User: The target is a putative bacterial pterin-4-alpha-carbinolamine dehydratase.

Target sequence: MDDLPSEGTPMDDLASKKCQPCQGGVPPLEGEALRRLHTQLGNGWRIVDGHHLEKEYVFPDFREALAFVNRVGELAEAEGHHPDVYLAWGRVRLQIWTHKIDGLTESDFILAAKADRCR

Starting minibinder: MSKPILTPEIKEKIEQINNAKDEEEAERLMRELFDLMERLAKEGKTTLIVPDKEEQEKDIKAHKAYVKKKAASG

Predicted complex (target, then binder):
Amino acid sequence: MDDLPSEGTPMDDLASKKCQPCQGGVPPLEGEALRRLHTQLGNGWRIVDGHHLEKEYVFPDFREALAFVNRVGELAEAEGHHPDVYLAWGRVRLQIWTHKIDGLTESDFILAAKADRCR
Amino acid sequence: MSKPILTPEIKEKIEQINNAKDEEEAERLMRELFDLMERLAKEGKTTLIVPDKEEQEKDIKAHKAYVKKKAASG
């Protein structure tokens, strides 16, 4: 059955997926897999030392930064995956990685994509 | 047990900061916020990363500039 190009929403975007619990035996993402997910995520996220995702969001004041952190907190609870959060005046920095393996998994990229939607 | 990122105490302090009326009040409230965050993190009540002293001073300076600019525009 031939695929018909669709103008609809992509079925496989990162933000539509669910974070999966880390099993502890899963190796950290590296190489091409890491680059592919980074490209798919886009949107200004950085990979730091192959170890964590990082992005800084800018807001007019503390109130709006706080509101964003609240939404990210609810997301983290719902997904069972939690970012490290730096809250400052007019700025929020998220650092996302999987502590059990001291590195990056697909769930980190999924959480990052969902965090962008909390904006 | 899951710890919240934000507590009611932190939220209330941030509201006070957003309503600060002059640079002196702005600085005092910001320092109180960082002290509160440090205490709550030590007590295991928040997962926020407490900024180091250098970052704290940058944030205080930014907020004071905001308050000064708002007052000058008023």

What is the site like?

Advisor: It spans a target helix bearing Phe62, Arg63, Leu66 and Val69, strands carrying Asp84 to Ala88, Arg91 and Arg93, and loop residues including Asp61 and Trp89. All structures and outcomes here are computed predictions, plausible but untested.

User: Classify the predicted effect of binder changes Lys11→Met, Leu48→Trp and His63→Gln on affinity: enhancing, neutral or detrimental?

Advisor: Detrimental. Neither design docks convincingly, so contacts cannot explain why. The start remains the reference, the best design so far, on which each trial builds.

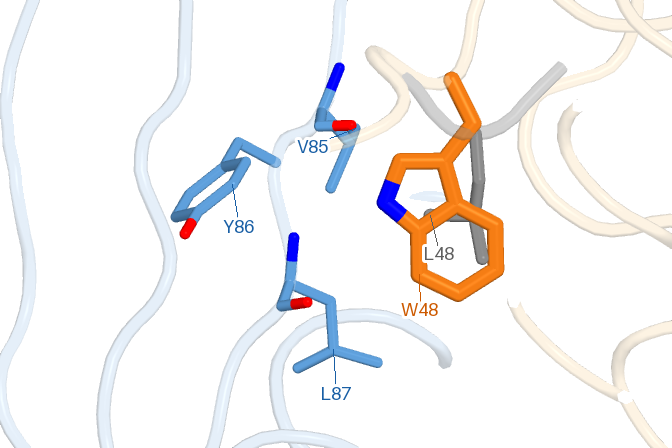
Leu48→Trp, old side chain gray and new orange, with target Val85, Tyr86 and Leu87 in blue. Only one of the repeated predictions is pictured each time, with dashes for its possible hydrogen bonds; only those that persist from model to model count as bonds in the text.

User: Are Ser2→Met, Ile14→Ala, Pro51→Ala and Glu55→Asp expected to increase affinity?

Advisor: No; little difference is expected, and the reference stays. Binder Met2 meets target His82, Ala14 meets target Leu66, and Ala51 and Asp55 engage target Tyr86, without overall benefit.

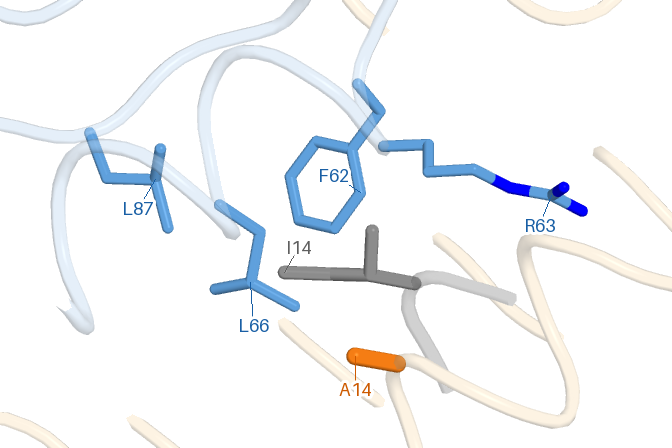
Ile14→Ala near target Phe62 and Leu66.

User: True or false: Ile5→Leu, Leu6→Val, Ile17→Val and Asn19→Asp weaken predicted binding.

Advisor: False, it is predicted to become far stronger, making this the reference. A credible pose emerges: Leu5 rests against target Val69 and Val85, Val6 against target Leu66, and Val17 against target Phe62 and Trp89. Asp19 forms a salt bridge with target Arg63. Reshaped hydrophobic side chains may fit this nonpolar surface better, though no change is isolated.

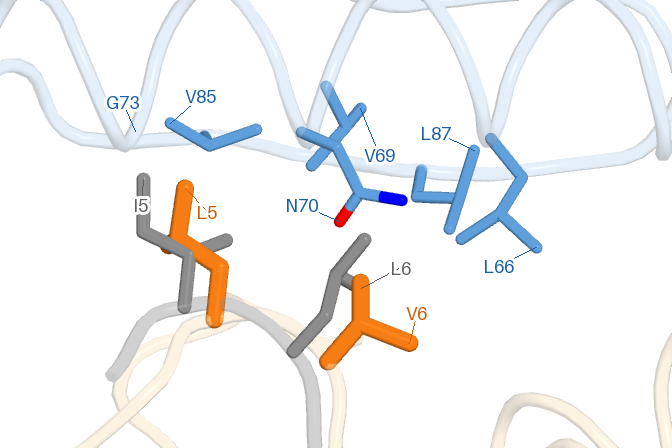
Ile5→Leu and Leu6→Val near target Leu66, Val69 and Val85.

User: How would you classify Glu15→Ser, Leu48→Tyr and Tyr66→Leu?

Advisor: Strongly detrimental to predicted affinity, with no reliable placement. In the reference, Glu15 pairs with target Arg63, Leu48 contacts target Val85 and Leu87, and Tyr66 meets target Trp89. Lost charge or altered packing could be responsible.

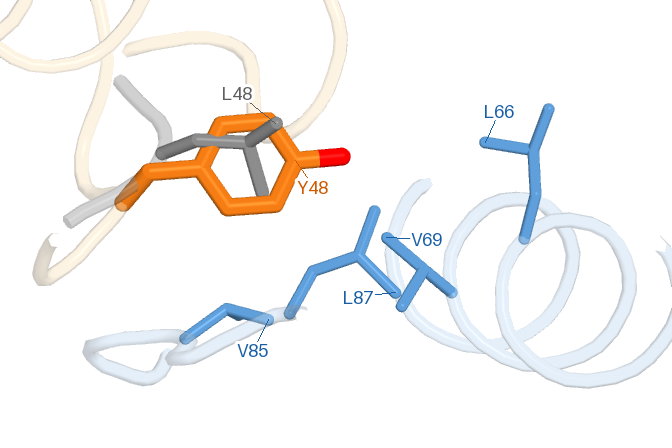
Leu48→Tyr near target Val69, Val85 and Leu87.

User: Should Glu15→Asp, Asp19→Lys and Glu55→Phe increase affinity?

Advisor: No; a large decrease is expected, and docking becomes uncertain. Glu15 and Asp19 form salt bridges with target Arg63 in the reference, as Glu55 does with target Arg93. Lysine may repel arginine, and phenylalanine cannot supply the missing charge.

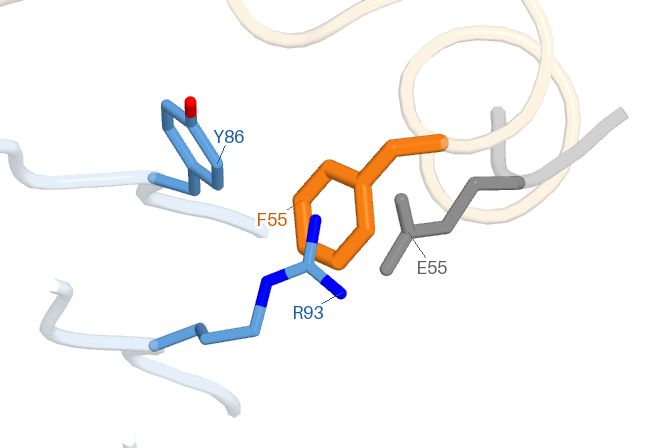
Glu55→Phe near target Tyr86 and Arg93.

User: True or false: Met1→Gln, Leu5→Pro, Asn18→His and Asp59→Asn weaken binding.

Advisor: True, modelled binding weakens, and the pose shifts. Pro5 keeps target Val85 but trades Val69 for Ala76. Whereas Asn18 reaches target Asp61, Phe62, Arg63 and Trp89, His18 engages only Arg63, suggesting a poorer fit despite Asn59 gaining contacts.

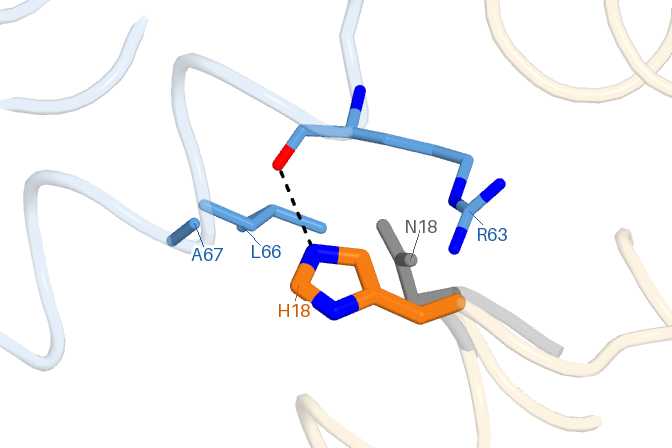
Asn18→His near target Arg63 and Leu66, with the old binder overlaid on the new pose.

User: Are Asp19→Met, Ile49→Val and Ala62→Asp enhancing, neutral or detrimental?

Advisor: Very detrimental in the prediction, leaving no dependable pose. Methionine cannot keep Asp19's salt bridge to target Arg63, and shortening Ile49 may loosen its packing against target Val85 and Tyr86.

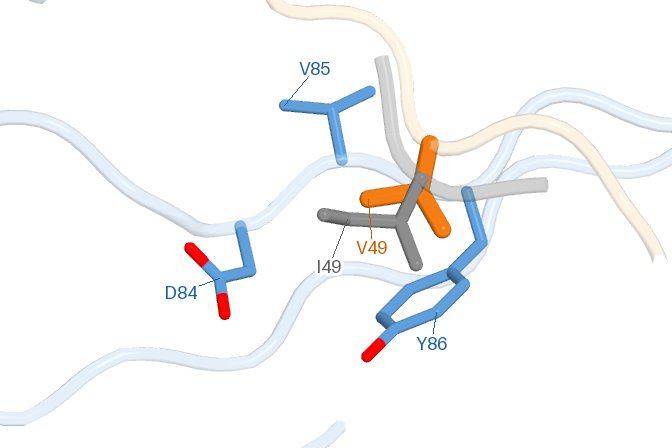
Ile49→Val beside target Asp84, Val85 and Tyr86.

User: Is higher affinity expected from Met1→Phe, Met30→Leu and Glu55→His?

Advisor: No; a decrease is expected. Leu30, in the binder's second helix, retains target Phe62 but loses Trp89. His55 gives up the salt bridge to target Arg93 and only grazes Arg91. Either loss could matter.

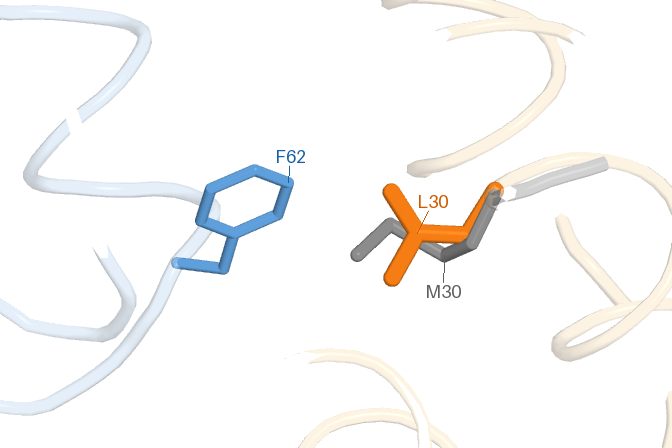
Met30→Leu near target Phe62, with the old binder overlaid on the new pose.

User: True or false: Glu15→Tyr, Lys58→Arg and Lys68→Arg make a weaker binder.

Advisor: False, predicted binding is much stronger, and this becomes the reference. Tyr15, in the first helix, exchanges a salt bridge with target Arg63 for packing against both Arg63 and Leu66. An aromatic ring can suit arginine and leucine alike. Neither new binder arginine makes a lasting target contact, so tyrosine is a plausible but unproven cause.

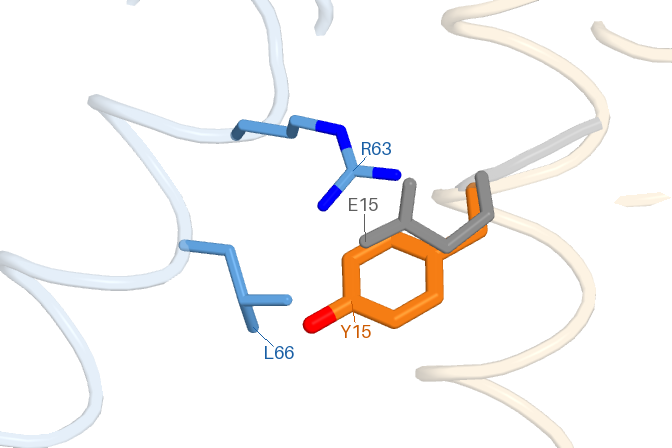
Glu15→Tyr beside target Arg63 and Leu66.

User: Classify the trial with Ser2→Leu, Leu5→Ile, Ile14→Thr and Glu55→Lys.

Advisor: Highly detrimental to computed affinity, with the pose unresolved. Leucine lacks the hydroxyl of Ser2, which hydrogen-bonds to target Glu77. Thr14 brings polarity where isoleucine covers target Phe62 and Leu66, and Lys55 reverses a charge paired with target Arg91 and Arg93.

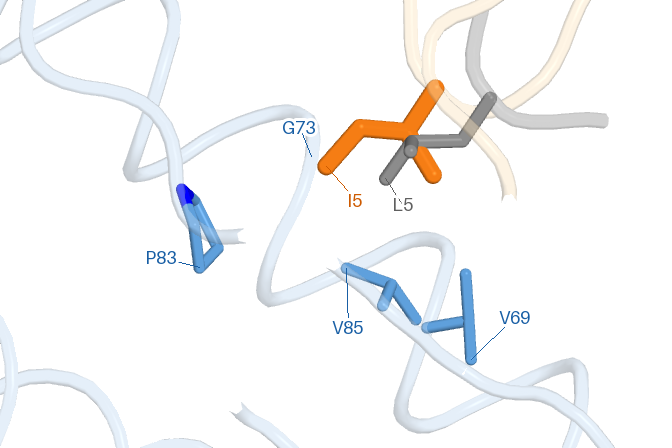
Leu5→Ile near target Val69, Gly73 and Val85.

User: Should Met1→Gln, Lys11→Thr and Lys69→Ala raise affinity?

Advisor: No; about the same affinity is expected, so the reference stands. Binder position 11 only brushes target Leu66 with either side chain, and the other two make no persistent contact.

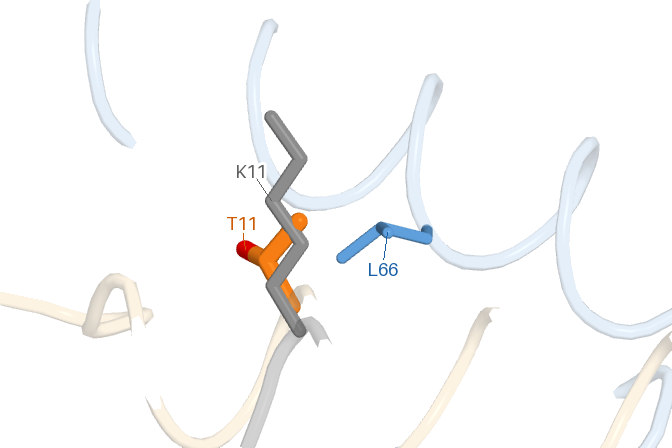
Lys11→Thr near target Leu66.

User: True or false: Leu5→Ile, Met37→Gln, Ile49→Val and Asp59→Gln weaken binding.

Advisor: True, it is predicted to be far weaker, without a trustworthy pose. Gln59 cannot keep aspartate's salt bridge to target Arg91. Leu5 and Ile49 both lie against target Val85, where even conservative substitutions may spoil the fit.

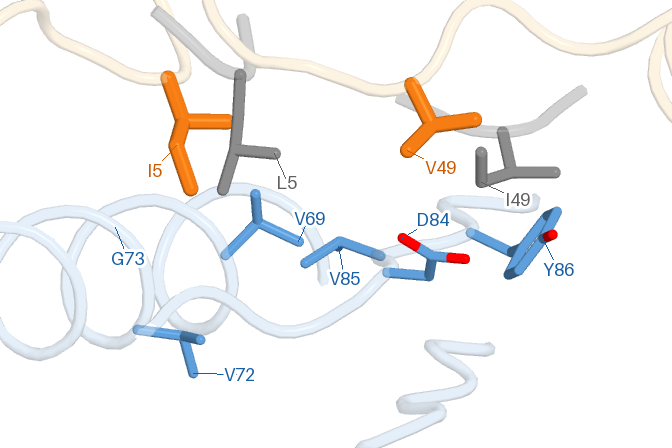
Leu5→Ile and Ile49→Val near target Val69, Val85 and Tyr86.

User: How do you classify Ile14→Val, Asn18→Thr and His63→Lys?

Advisor: Detrimental to predicted affinity. Val14 keeps isoleucine's partners, and binder Lys63 adds a salt bridge to target Asp61. However, Thr18 loses asparagine's hydrogen bonds to the target backbone at Phe62 and Arg63, which may outweigh that gain.

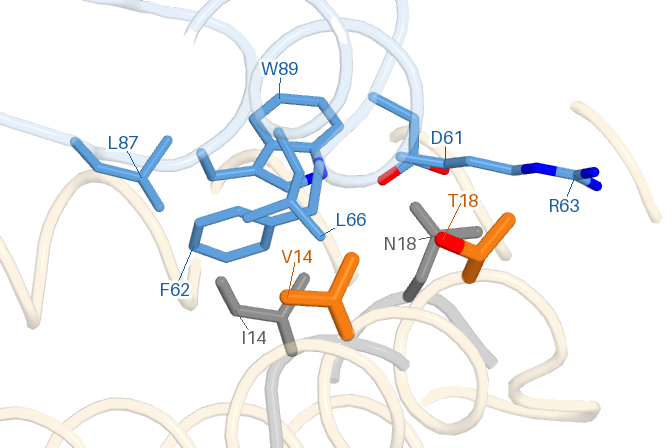
Asn18→Thr and Ile14→Val near target Asp61, Phe62, Arg63 and Leu66.

User: Are Lys11→Arg, Asp19→Glu, Leu48→Arg and Glu55→Lys expected to improve affinity?

Advisor: No; a steep drop is expected, and the binder has no clear placement. Arg48 puts charge where leucine meets the nonpolar target Val85 and Leu87, while Lys55 probably repels target Arg91 and Arg93.

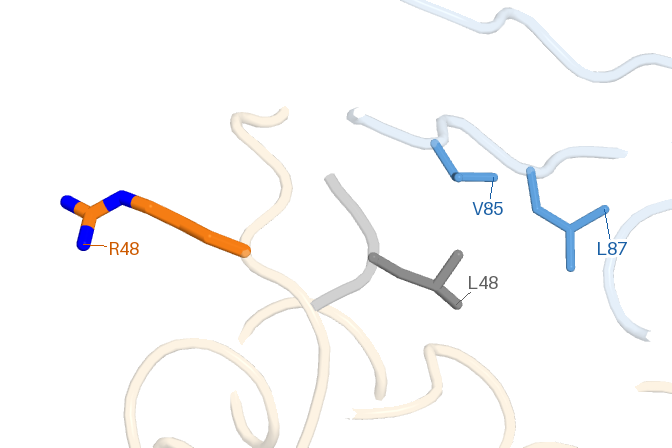
Leu48→Arg near target Val85 and Leu87, with the variant overlaid on the reference pose.

User: True or false: Ile14→Ala, Tyr15→Leu, Thr46→Ser and His63→Met weaken binding.

Advisor: True, modelled binding is much weaker. Contacts explain little, since the changed residues keep their partners, although binder Phe34 loses target Ala88. Smaller side chains at 14 and 15 may cover the target helix less fully.

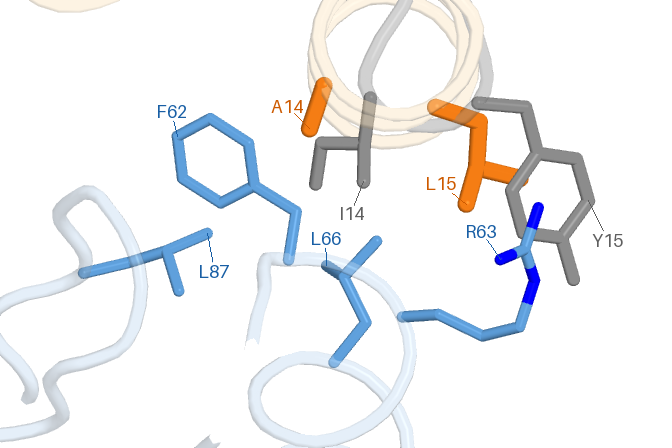
Ile14→Ala and Tyr15→Leu near target Phe62, Arg63 and Leu66.

User: Classify Val6→Asn, Lys11→Asn, Leu33→Val and Leu48→Tyr.

Advisor: Detrimental, by prediction. Asn6 leaves target Leu66 and barely reaches Asn70. Tyr48 adds target Val69, but binder Leu5 loses target Val69 and Val85, and Ser2 loses its hydrogen bond. The larger ring may crowd the binder's N-terminal loop.

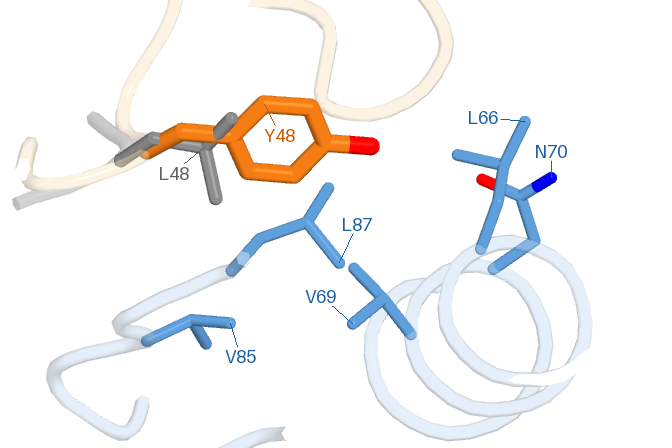
Leu48→Tyr among target Leu66, Val69, Val85 and Leu87.

User: Should Ile10→Met, Tyr15→Glu, Arg58→Lys and Ser73→Lys increase affinity?

Advisor: No; a large decrease is expected. Glu15 regains its salt bridge to target Arg63 but gives up the ring's packing. The other changed positions have no stable target contact, which supports, without isolating, a role for Tyr15.

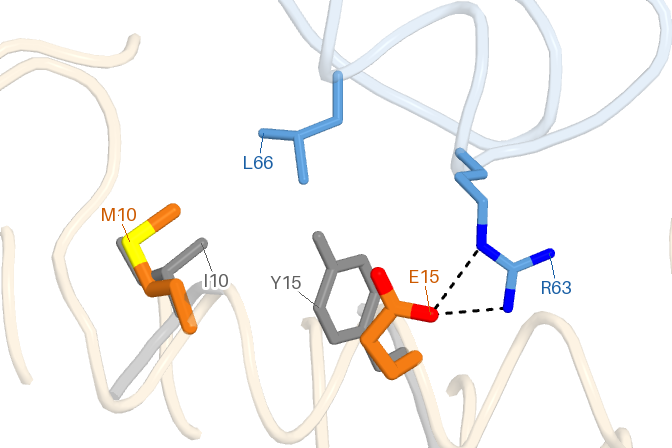
Tyr15→Glu and Ile10→Met with target Arg63 and Leu66.

User: Which design is best overall?

Advisor: The one carrying Ile5→Leu, Leu6→Val, Ile17→Val and Asn19→Asp, followed by Glu15→Tyr, Lys58→Arg and Lys68→Arg. It has a confidently modelled interface and far better predicted binding than the start.

Its sequence: MSKPLVTPEIKEKIYQVNDAKDEEEAERLMRELFDLMERLAKEGKTTLIVPDKEEQERDIKAHKAYVRKKAASG

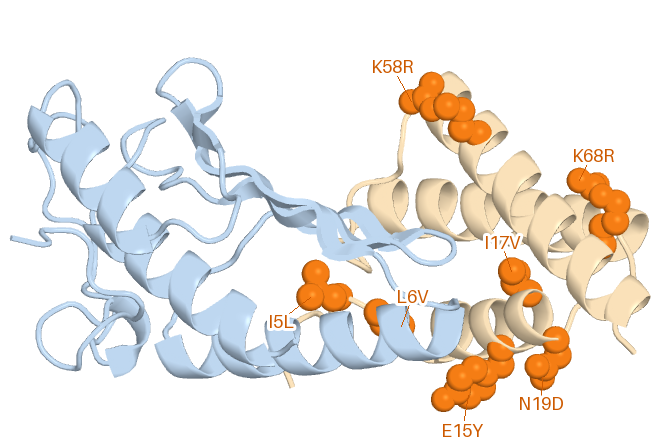
The final complex, target pale blue and binder pale orange, with side chains that differ from the start as orange spheres.

User: What does this target want from a binder?

Advisor: The predictions favor closely fitted hydrophobic side chains: Leu5, Leu48 and Ile49 around target Val85, with Ile49 also pairing backbone to backbone, and Val6, Ile14, Val17 and Leu33 over target Phe62 or Leu66. They favor aromatic Tyr15 across target Arg63 and Leu66, with binder Met30, His63 and Tyr66 around target Trp89.

The favored polar contacts are hydrogen bonds from Asn18 to the target backbone and from Ser2 to target Glu77, plus acids at binder positions 55 and 59 facing target Arg91 and Arg93.

Because changes come in groups, each preference is an inference. Still, the predictions argue against positive charge at binder positions 48 and 55, bulky rings at 48, replacing Asn18, and shrinking 14, 15 or 49.